# Designing a minibinder against a Kordiimonadales SRPBCC protein

The target is an SRPBCC domain-containing protein from Kordiimonadales.

Target sequence: MQDITRKLWIDAPIETVWSYLADPVKLGRWLMRVDGPLKAGERFRFVYDATKIQCGDGEVACHVREMTPPRRFVFNWTFTEIAGVDTLVAIDLASVNGGTDLTLTHSGWGAVAEAVRAEQVESHSDGWAEHLAIMEELITGKSVVGWEDRMLAALKAG

Starting binder: MEGKRRRLLRLIGFMIIMLHNELNFASPEERPEKLRFIAFLQGQYRKTQAAAALPEAEMARALAIYRQETIDRLEEHRAFMRRVRSQ

Structure prediction before any mutation:
């Protein structure tokens, strides 16, 4: 089983965290630009710029399966490198200790061709951890602008 | 030396991811610079991957060069962003 699970507690009210899933502008600040409606039964895409950068082919096709404010957002996730196999992303929120527990699962990898499966699972697992950290920083008031300074220091350290 | 190569790959990869995310809300003024920086970093990533085939002393020299080039380019990017945002 190569399902991805990420869990974090965010020091913010559930409605605030939910807005970073349900508002396409806010979602685009931490994941990818949204093209299309974020509404149950509707299709949308996450899009990169037209450069077709090798971190993906620049688009992820999605189909919203469930959107139950403020608790649950579920959508299919497919792209060229997995030959259109529909994987499934489910994000669940719960109010806990004055903040929000977020659980993200990304499943359906078993149908992806063996030749690329392990690489794609690992890449997405790492990517979700990184993108969720950006979202948490945006929500709690930390600036993502500081990554440049952090990377400069890391590069200089050798 | 392989450890240093893998570390440099991780740092370059992280910067590519951050820049891709920033493209989601980059202004028209910022966007060409971010795209140029991504392209530069992709080149650095490929060169750093290829360095695995080099003898150890040659790898060490190549990695030092690639790291310094990446430092210089990141400094250039930071200066650009400060200029754009001071306006």
């Amino acid at each position: 089983m190569q399902d991805i699970t990420r869990k974090l507690w965010i020091d913010a009210p559930i409605e605030t965290v939910w807005s970073y899933l349900a508002d396409p502008v806010k979602l685009g600040r931490w994941l990818m630009r949204v093209d299309g409606p974020l509404k149950a039964g509707e299709r949308f895409r996450f899009v990169y710029d037209a450069t077709k950068i090798q971190c993906g082919d620049g688009e992820v096709a999605c189909h919203v399966r469930e959107m139950t404010p403020p608790r649950r957002f579920v959508f299919n996730w497919t792209f060229t490198e997995i030959a259109g196999v529909d994987t499934l992303v489910a994000i669940d929120l719960a109010s806990v200790n004055g903040g929000t527990d977020l659980t993200l699962t990304h499943s359906g990898w078993g149908a992806v061709a063996e030749a690329v499966r392990a690489e794609q699972v690992e890449s997405h697992s790492d990517g979700w951890a990184e993108h969720l950290a950006i979202m948490e920083e945006l929500i709690t008031g930390k600036s993502v602008v500081g990554w440049e300074d952090r990377m400069l220091a890391a590069l200089k350290a050798g | 030396m392989e450890g240093k190569r893998r570390r440099l790959l991780r740092l370059i990869g992280f910067m590519i991811i951050m820049l891709h995310n920033e493209l989601n809300f980059a202004s028209p003024e910022e966007r060409p610079e971010k795209l140029r920086f991504i392209a530069f970093l992709q080149g650095q990533y490929r060169k750093t991957q290829a360095a695995a085939a080099l003898p150890e002393a040659e790898m060490a020299r190549a990695l030092a060069i690639y790291r310094q080039e990446t430092i210089d380019r990141l400094e250039e990017h930071r200066a650009f962003m400060r200029r754009v945002r001071s306006q």

All structures and binding outcomes here are computed rather than measured.

## Contacts along the binder's three helices

The binder with F25W+T70I is predicted to be comparable to the starting design, which remains the running best. On helix 1, F25 rests against target R29, whereas the larger tryptophan only grazes it. On helix 3, isoleucine meets target L155 just as threonine does, and binder H77 loses its hydrogen bond to target E148.

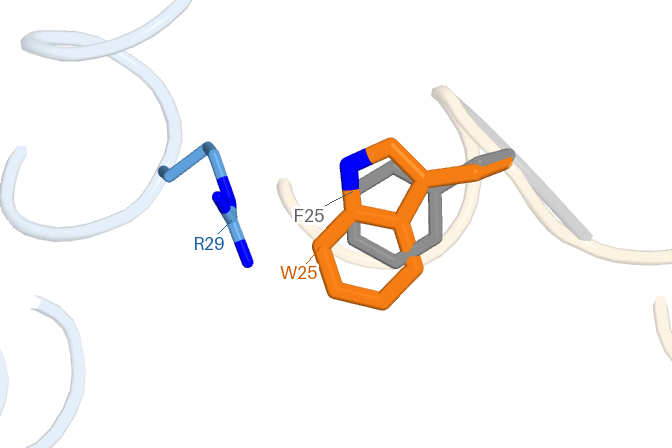
F25W beside target R29, with the old binder overlaid on the new pose, the old side chain gray, the new one orange and target residues blue. These views use one predicted model apiece and draw its polar contacts as dashes; the discussion ignores those that don't recur across predictions.

Between the running best and the R85E variant, neither is predicted to bind better. Neither residue at this end of helix 3 makes lasting contact with the target, which probably explains why reversing the charge matters so little.

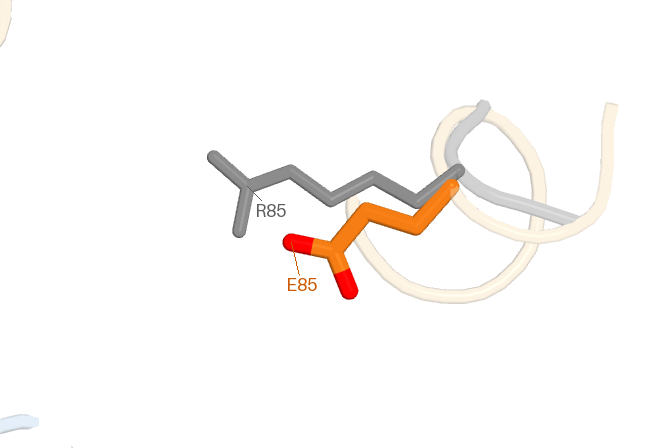
R85E, with no target residue near enough to be drawn.

For L11V+I17V, both on helix 1, the predicted verdict is an equivalent binder. L11 lies against target M151, A154 and L155, while the shorter valine misses A154. Position 17 trades a glancing contact with target H131 for one with R29. Binder R7 and R67 also lose hydrogen bonds to the target's backbone, at no evident net cost.

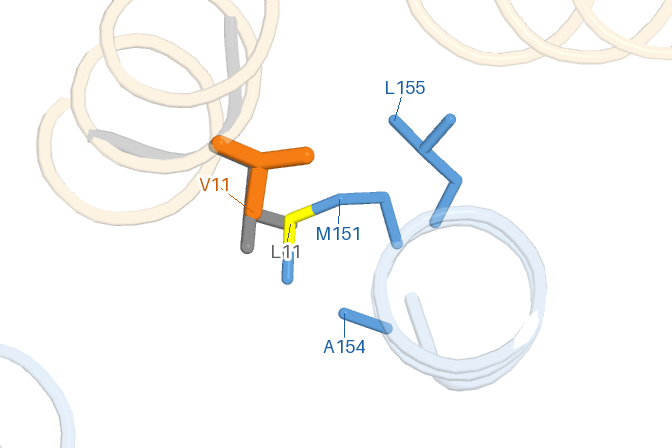
L11V with target M151, A154 and L155.

The binder with Q42N is expected to match the running best. On helix 2, glutamine skims target I53 and Q54, and the shorter asparagine settles against I53. This small adjustment keeps the amide chemistry and is not carried forward.

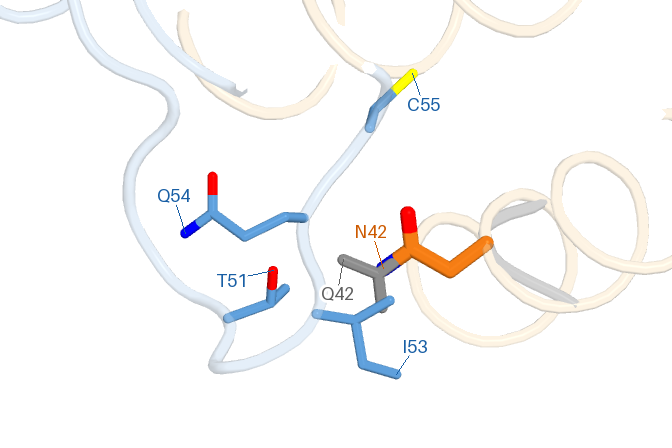
Q42N with target T51, I53, Q54 and C55.

## Binder position 20 and the target loop

Neither the running best nor the H20Y variant has the edge in predicted binding. H20, on helix 1, has no steady partner, whereas tyrosine reaches target K52. Binder N21 and Q42 gain hydrogen bonds to the backbone of target R29 and K52, respectively, yet these additions bring no advantage.

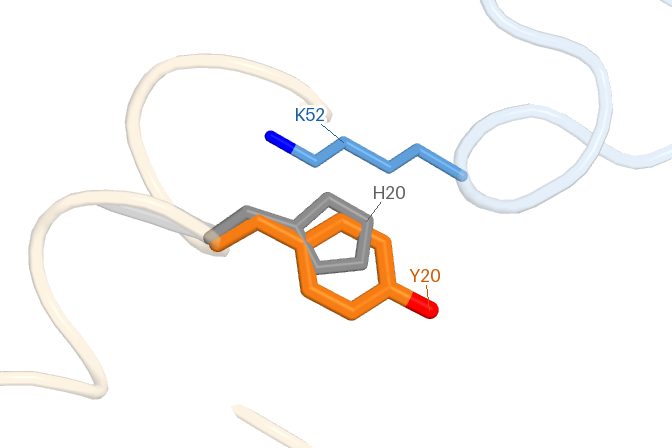
H20Y with target K52.

The computed verdict on H20N is an improved binder, and it becomes the running best. Asparagine only brushes target D49, but binder F25 gains contact with target V25, and binder Y45 with target Q54. A small amide may let the binder seat better beside this loop than either ring does.

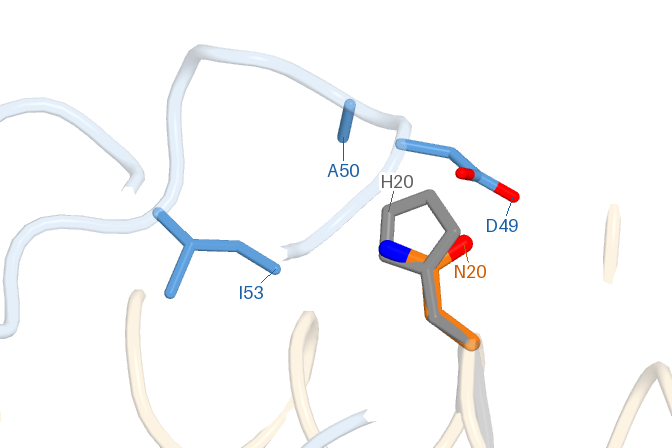
H20N with target D49, A50 and I53.

## Packing on helices 1 and 2

The binder with R7K+Y45W is predicted to be weaker than the running best. R7 donates hydrogen bonds to the backbone of target A154 and G158, while lysine, lacking arginine's broad guanidinium group, only grazes G158. On helix 2, the tyrosine contact with target Q54 gives way to tryptophan packing and a backbone hydrogen bond at C55. Binder M15 also loses target L155. The missing R7 bonds are a plausible cause, but the two replacements are not separated.

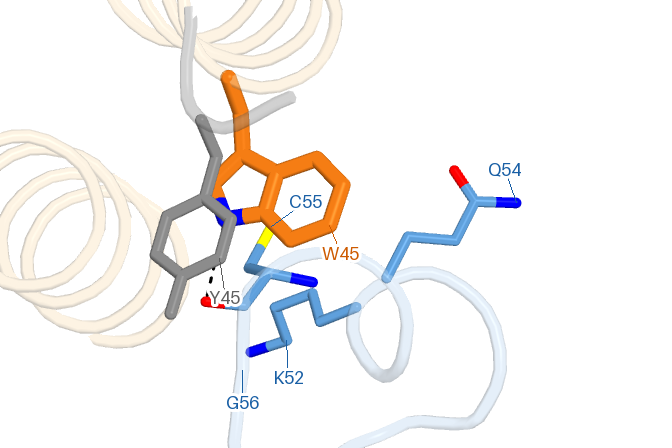
Y45W with target K52, Q54, C55 and G56.

Of the running best and the I17L variant, the better predicted binder is the running best. Isoleucine sits against target M32, but leucine meets W30 and L31 instead. Binder F14, I16 and F25 lose contact with target W147, I53 and V25, respectively, despite a new salt bridge from binder R6 to target E81. Leucine branches farther from the backbone than isoleucine or the earlier valine, which may nudge helix 1 out of place.

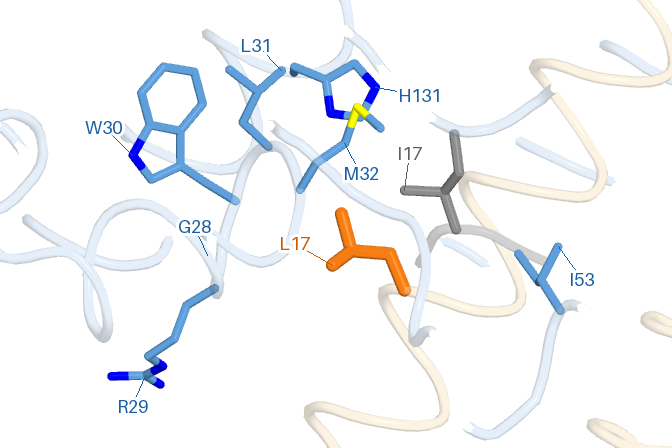
I17L with target residues including W30, L31 and M32.

For F14N, the predicted verdict is an impaired binder. The phenyl ring on helix 1 lies among target E130, H131, W147 and M151, whereas asparagine makes only faint contact with E130 and M151. A short polar side chain probably leaves this partly hydrophobic site underfilled.

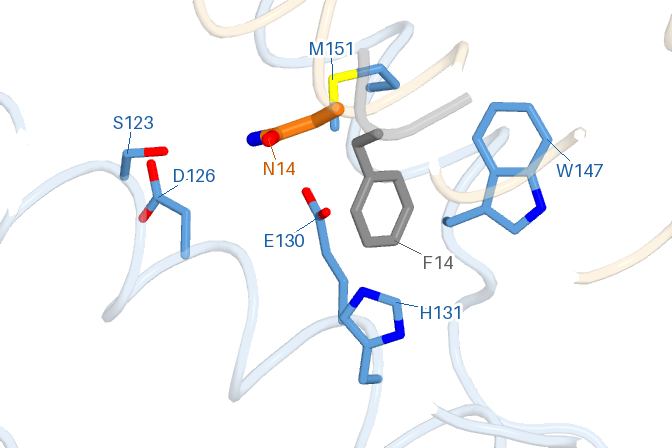
F14N with target residues including E130, H131, W147 and M151.

The binder with M15Y is expected to bind more weakly than the running best. Methionine spans target W147, M151 and L155. Tyrosine keeps the first two but swaps L155 for the charged E148, and binder R7 loses its hydrogen bond to target A154. A flexible nonpolar chain seems to suit this patch better than a rigid ring with a hydroxyl.

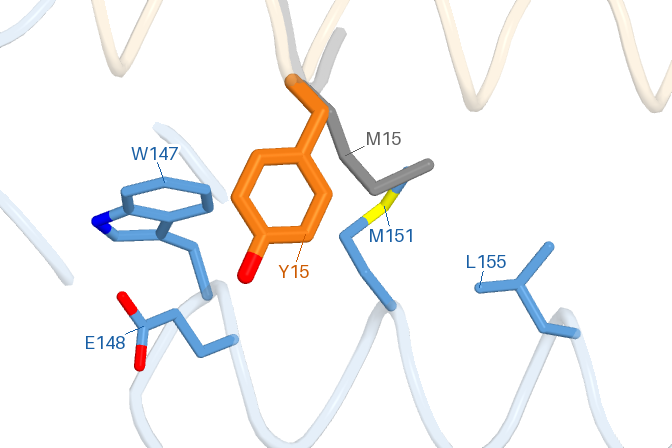
M15Y with target W147, E148, M151 and L155.

## Charged and polar surfaces

Of the running best and the Q49R+A57P variant, the variant is predicted to bind better, and both replacements are carried forward. Neither original residue has a steady target contact, nor does the proline on helix 3. On helix 2, R49 comes near the like-charged target K52. Binder R10 gains contact with target D126, while binder I16 and Y45 lose target I53 and Q54. These contacts do not readily explain the gain, and neither replacement can be credited alone.

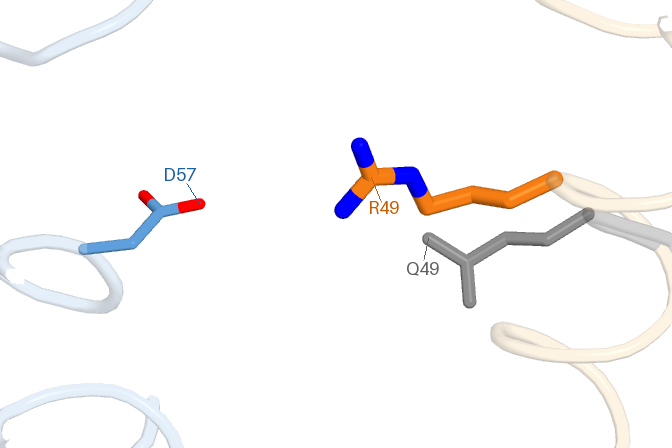
Q49R with target D57.

The computed verdict on R46A is an equivalent binder, so the running best stands. Neither arginine nor alanine at this helix 2 position engages the target steadily. Binder M18 loses contact with target I134, apparently without consequence.

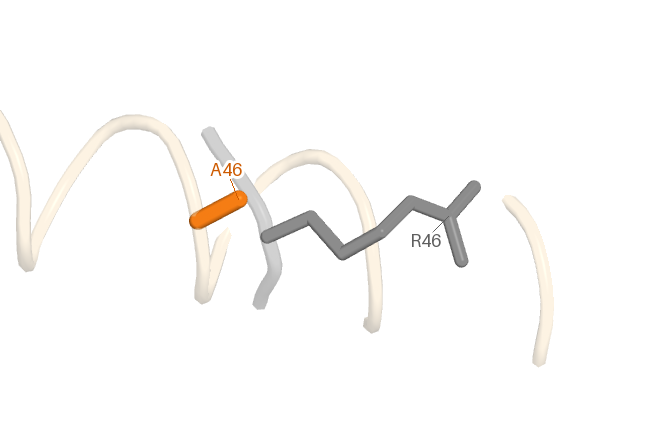
R46A, with no target residue close enough to appear.

The binder with N24D is predicted to be stronger and becomes the running best. On helix 1, asparagine only skims target R33, whereas the similarly sized, negatively charged aspartate forms a salt bridge with it. Binder N20 gains a hydrogen bond to the backbone of target V47. Binder N21 gains one to the backbone of target R33 and also meets M32. The charge pair probably anchors the helix so that its neighbouring amides can engage.

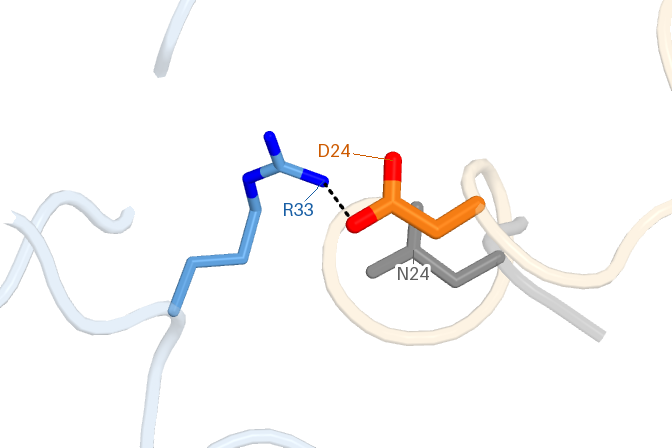
N24D with target R33.

## Side-chain shape on helices 1 to 3

When I17L is tried on this new background, the running best is by far the better predicted binder. Isoleucine now contacts target M32 and Y48, and leucine again turns to W30 and L31. Binder R10 loses its packing and salt bridge with target D126, and binder R6 shifts from target E119 to E81. The repeated setback suggests that shape matters here even when size and hydrophobicity are unchanged.

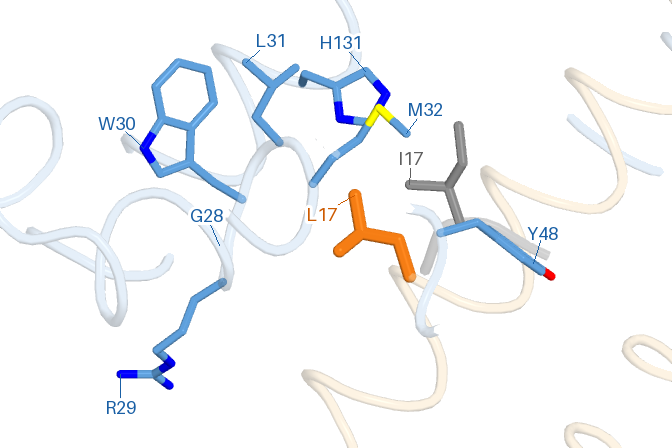
I17L with target residues including W30, L31, M32 and Y48.

For N20H, which restores the original residue, the predicted verdict is an impaired binder. Histidine leans on target R33 and gives up asparagine's hydrogen bond to the backbone of target V47. As before, the compact amide appears to fit better than a ring.

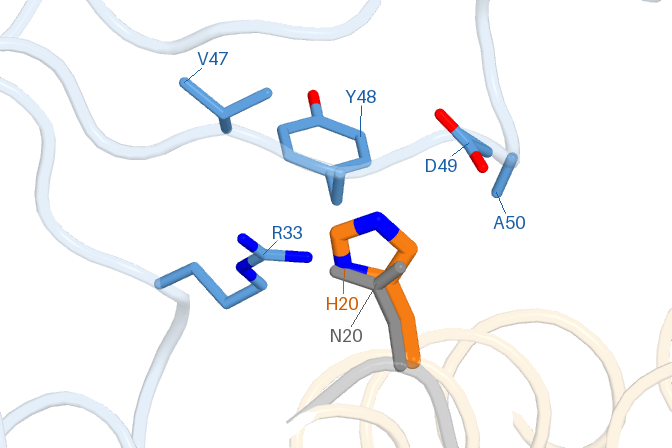
N20H with target residues including R33 and V47.

The binder with F14W+R85I is predicted to be far weaker than the running best. Tryptophan keeps target H131 and adds G127, but loses phenylalanine's contacts with E130, W147 and M151. Binder R6 and R10 lose packing on target E119 and D126, and binder N20 loses its bond to target V47. Position 85 still has no steady partner, so an oversized ring at 14 is the likelier cause, though it is not tested alone.

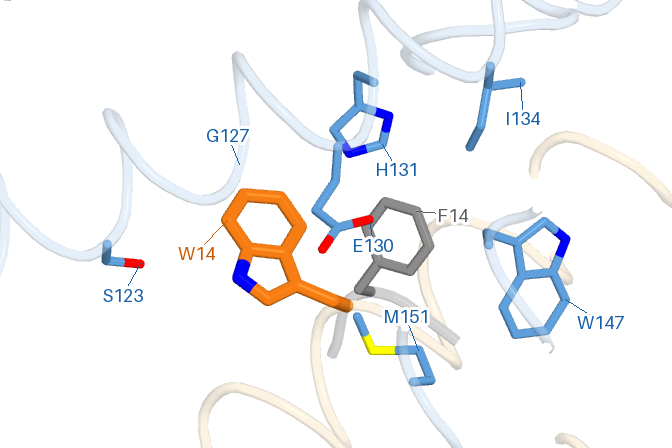
F14W with target residues including G127, H131, W147 and M151.

Of the running best and the F37Q+R78M variant, the running best is expected to bind better. On helix 2, F37 grazes target W147, while glutamine makes no lasting contact. On helix 3, methionine preserves arginine's packing on target E148 and L152 and touches D149, but cannot keep the salt bridge to it. Binder R10 also loses its salt bridge to target E130. Lost charge pairing may contribute, although either replacement could be responsible.

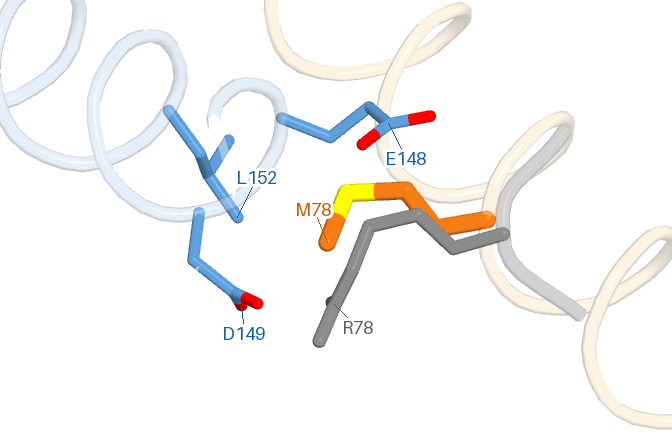
R78M with target E148, D149 and L152.

## What the target wants from a binder

The best design overall carries H20N+N24D+Q49R+A57P. It is predicted to bind far better than the start, with a confidently modelled interface.

Final binder: MEGKRRRLLRLIGFMIIMLNNELDFASPEERPEKLRFIAFLQGQYRKTRAAAALPEPEMARALAIYRQETIDRLEEHRAFMRRVRSQ

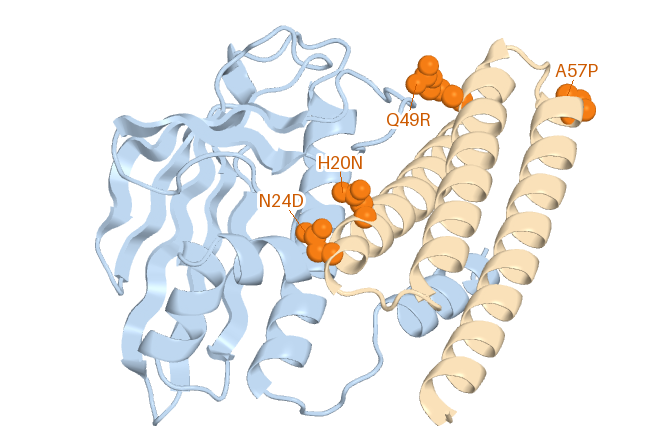
The final complex, with the target pale blue, the binder pale orange and side chains that differ from the start as orange spheres.

The predictions favor nonpolar coverage of target W147, M151, L152 and L155, supplied by binder L11, F14, M15, M18 and L19 on helix 1 and I71 and L74 on helix 3. Among the residues tried, they favor phenylalanine at 14, methionine at 15 and a beta-branched side chain at 17, where isoleucine meets target M32 and Y48.

Around this core, they favor a small amide at binder position 20 and aspartate at 24, opposite target R33, with binder N21 bonding to the nearby target backbone. Binder R7 bonds to the backbone of target A154, and binder R78 pairs with target D149. Both arginines seem worth keeping, though each is replaced only in combination. Further salt bridges, never tested directly, join binder R10 to target D126 and E130, and binder E75 to target K156. R49 and P57 are favored as a pair, for reasons that remain unclear.

The modelled results argue against leucine at binder position 17, tyrosine at 15, a return to histidine at 20, and asparagine or probably tryptophan at 14.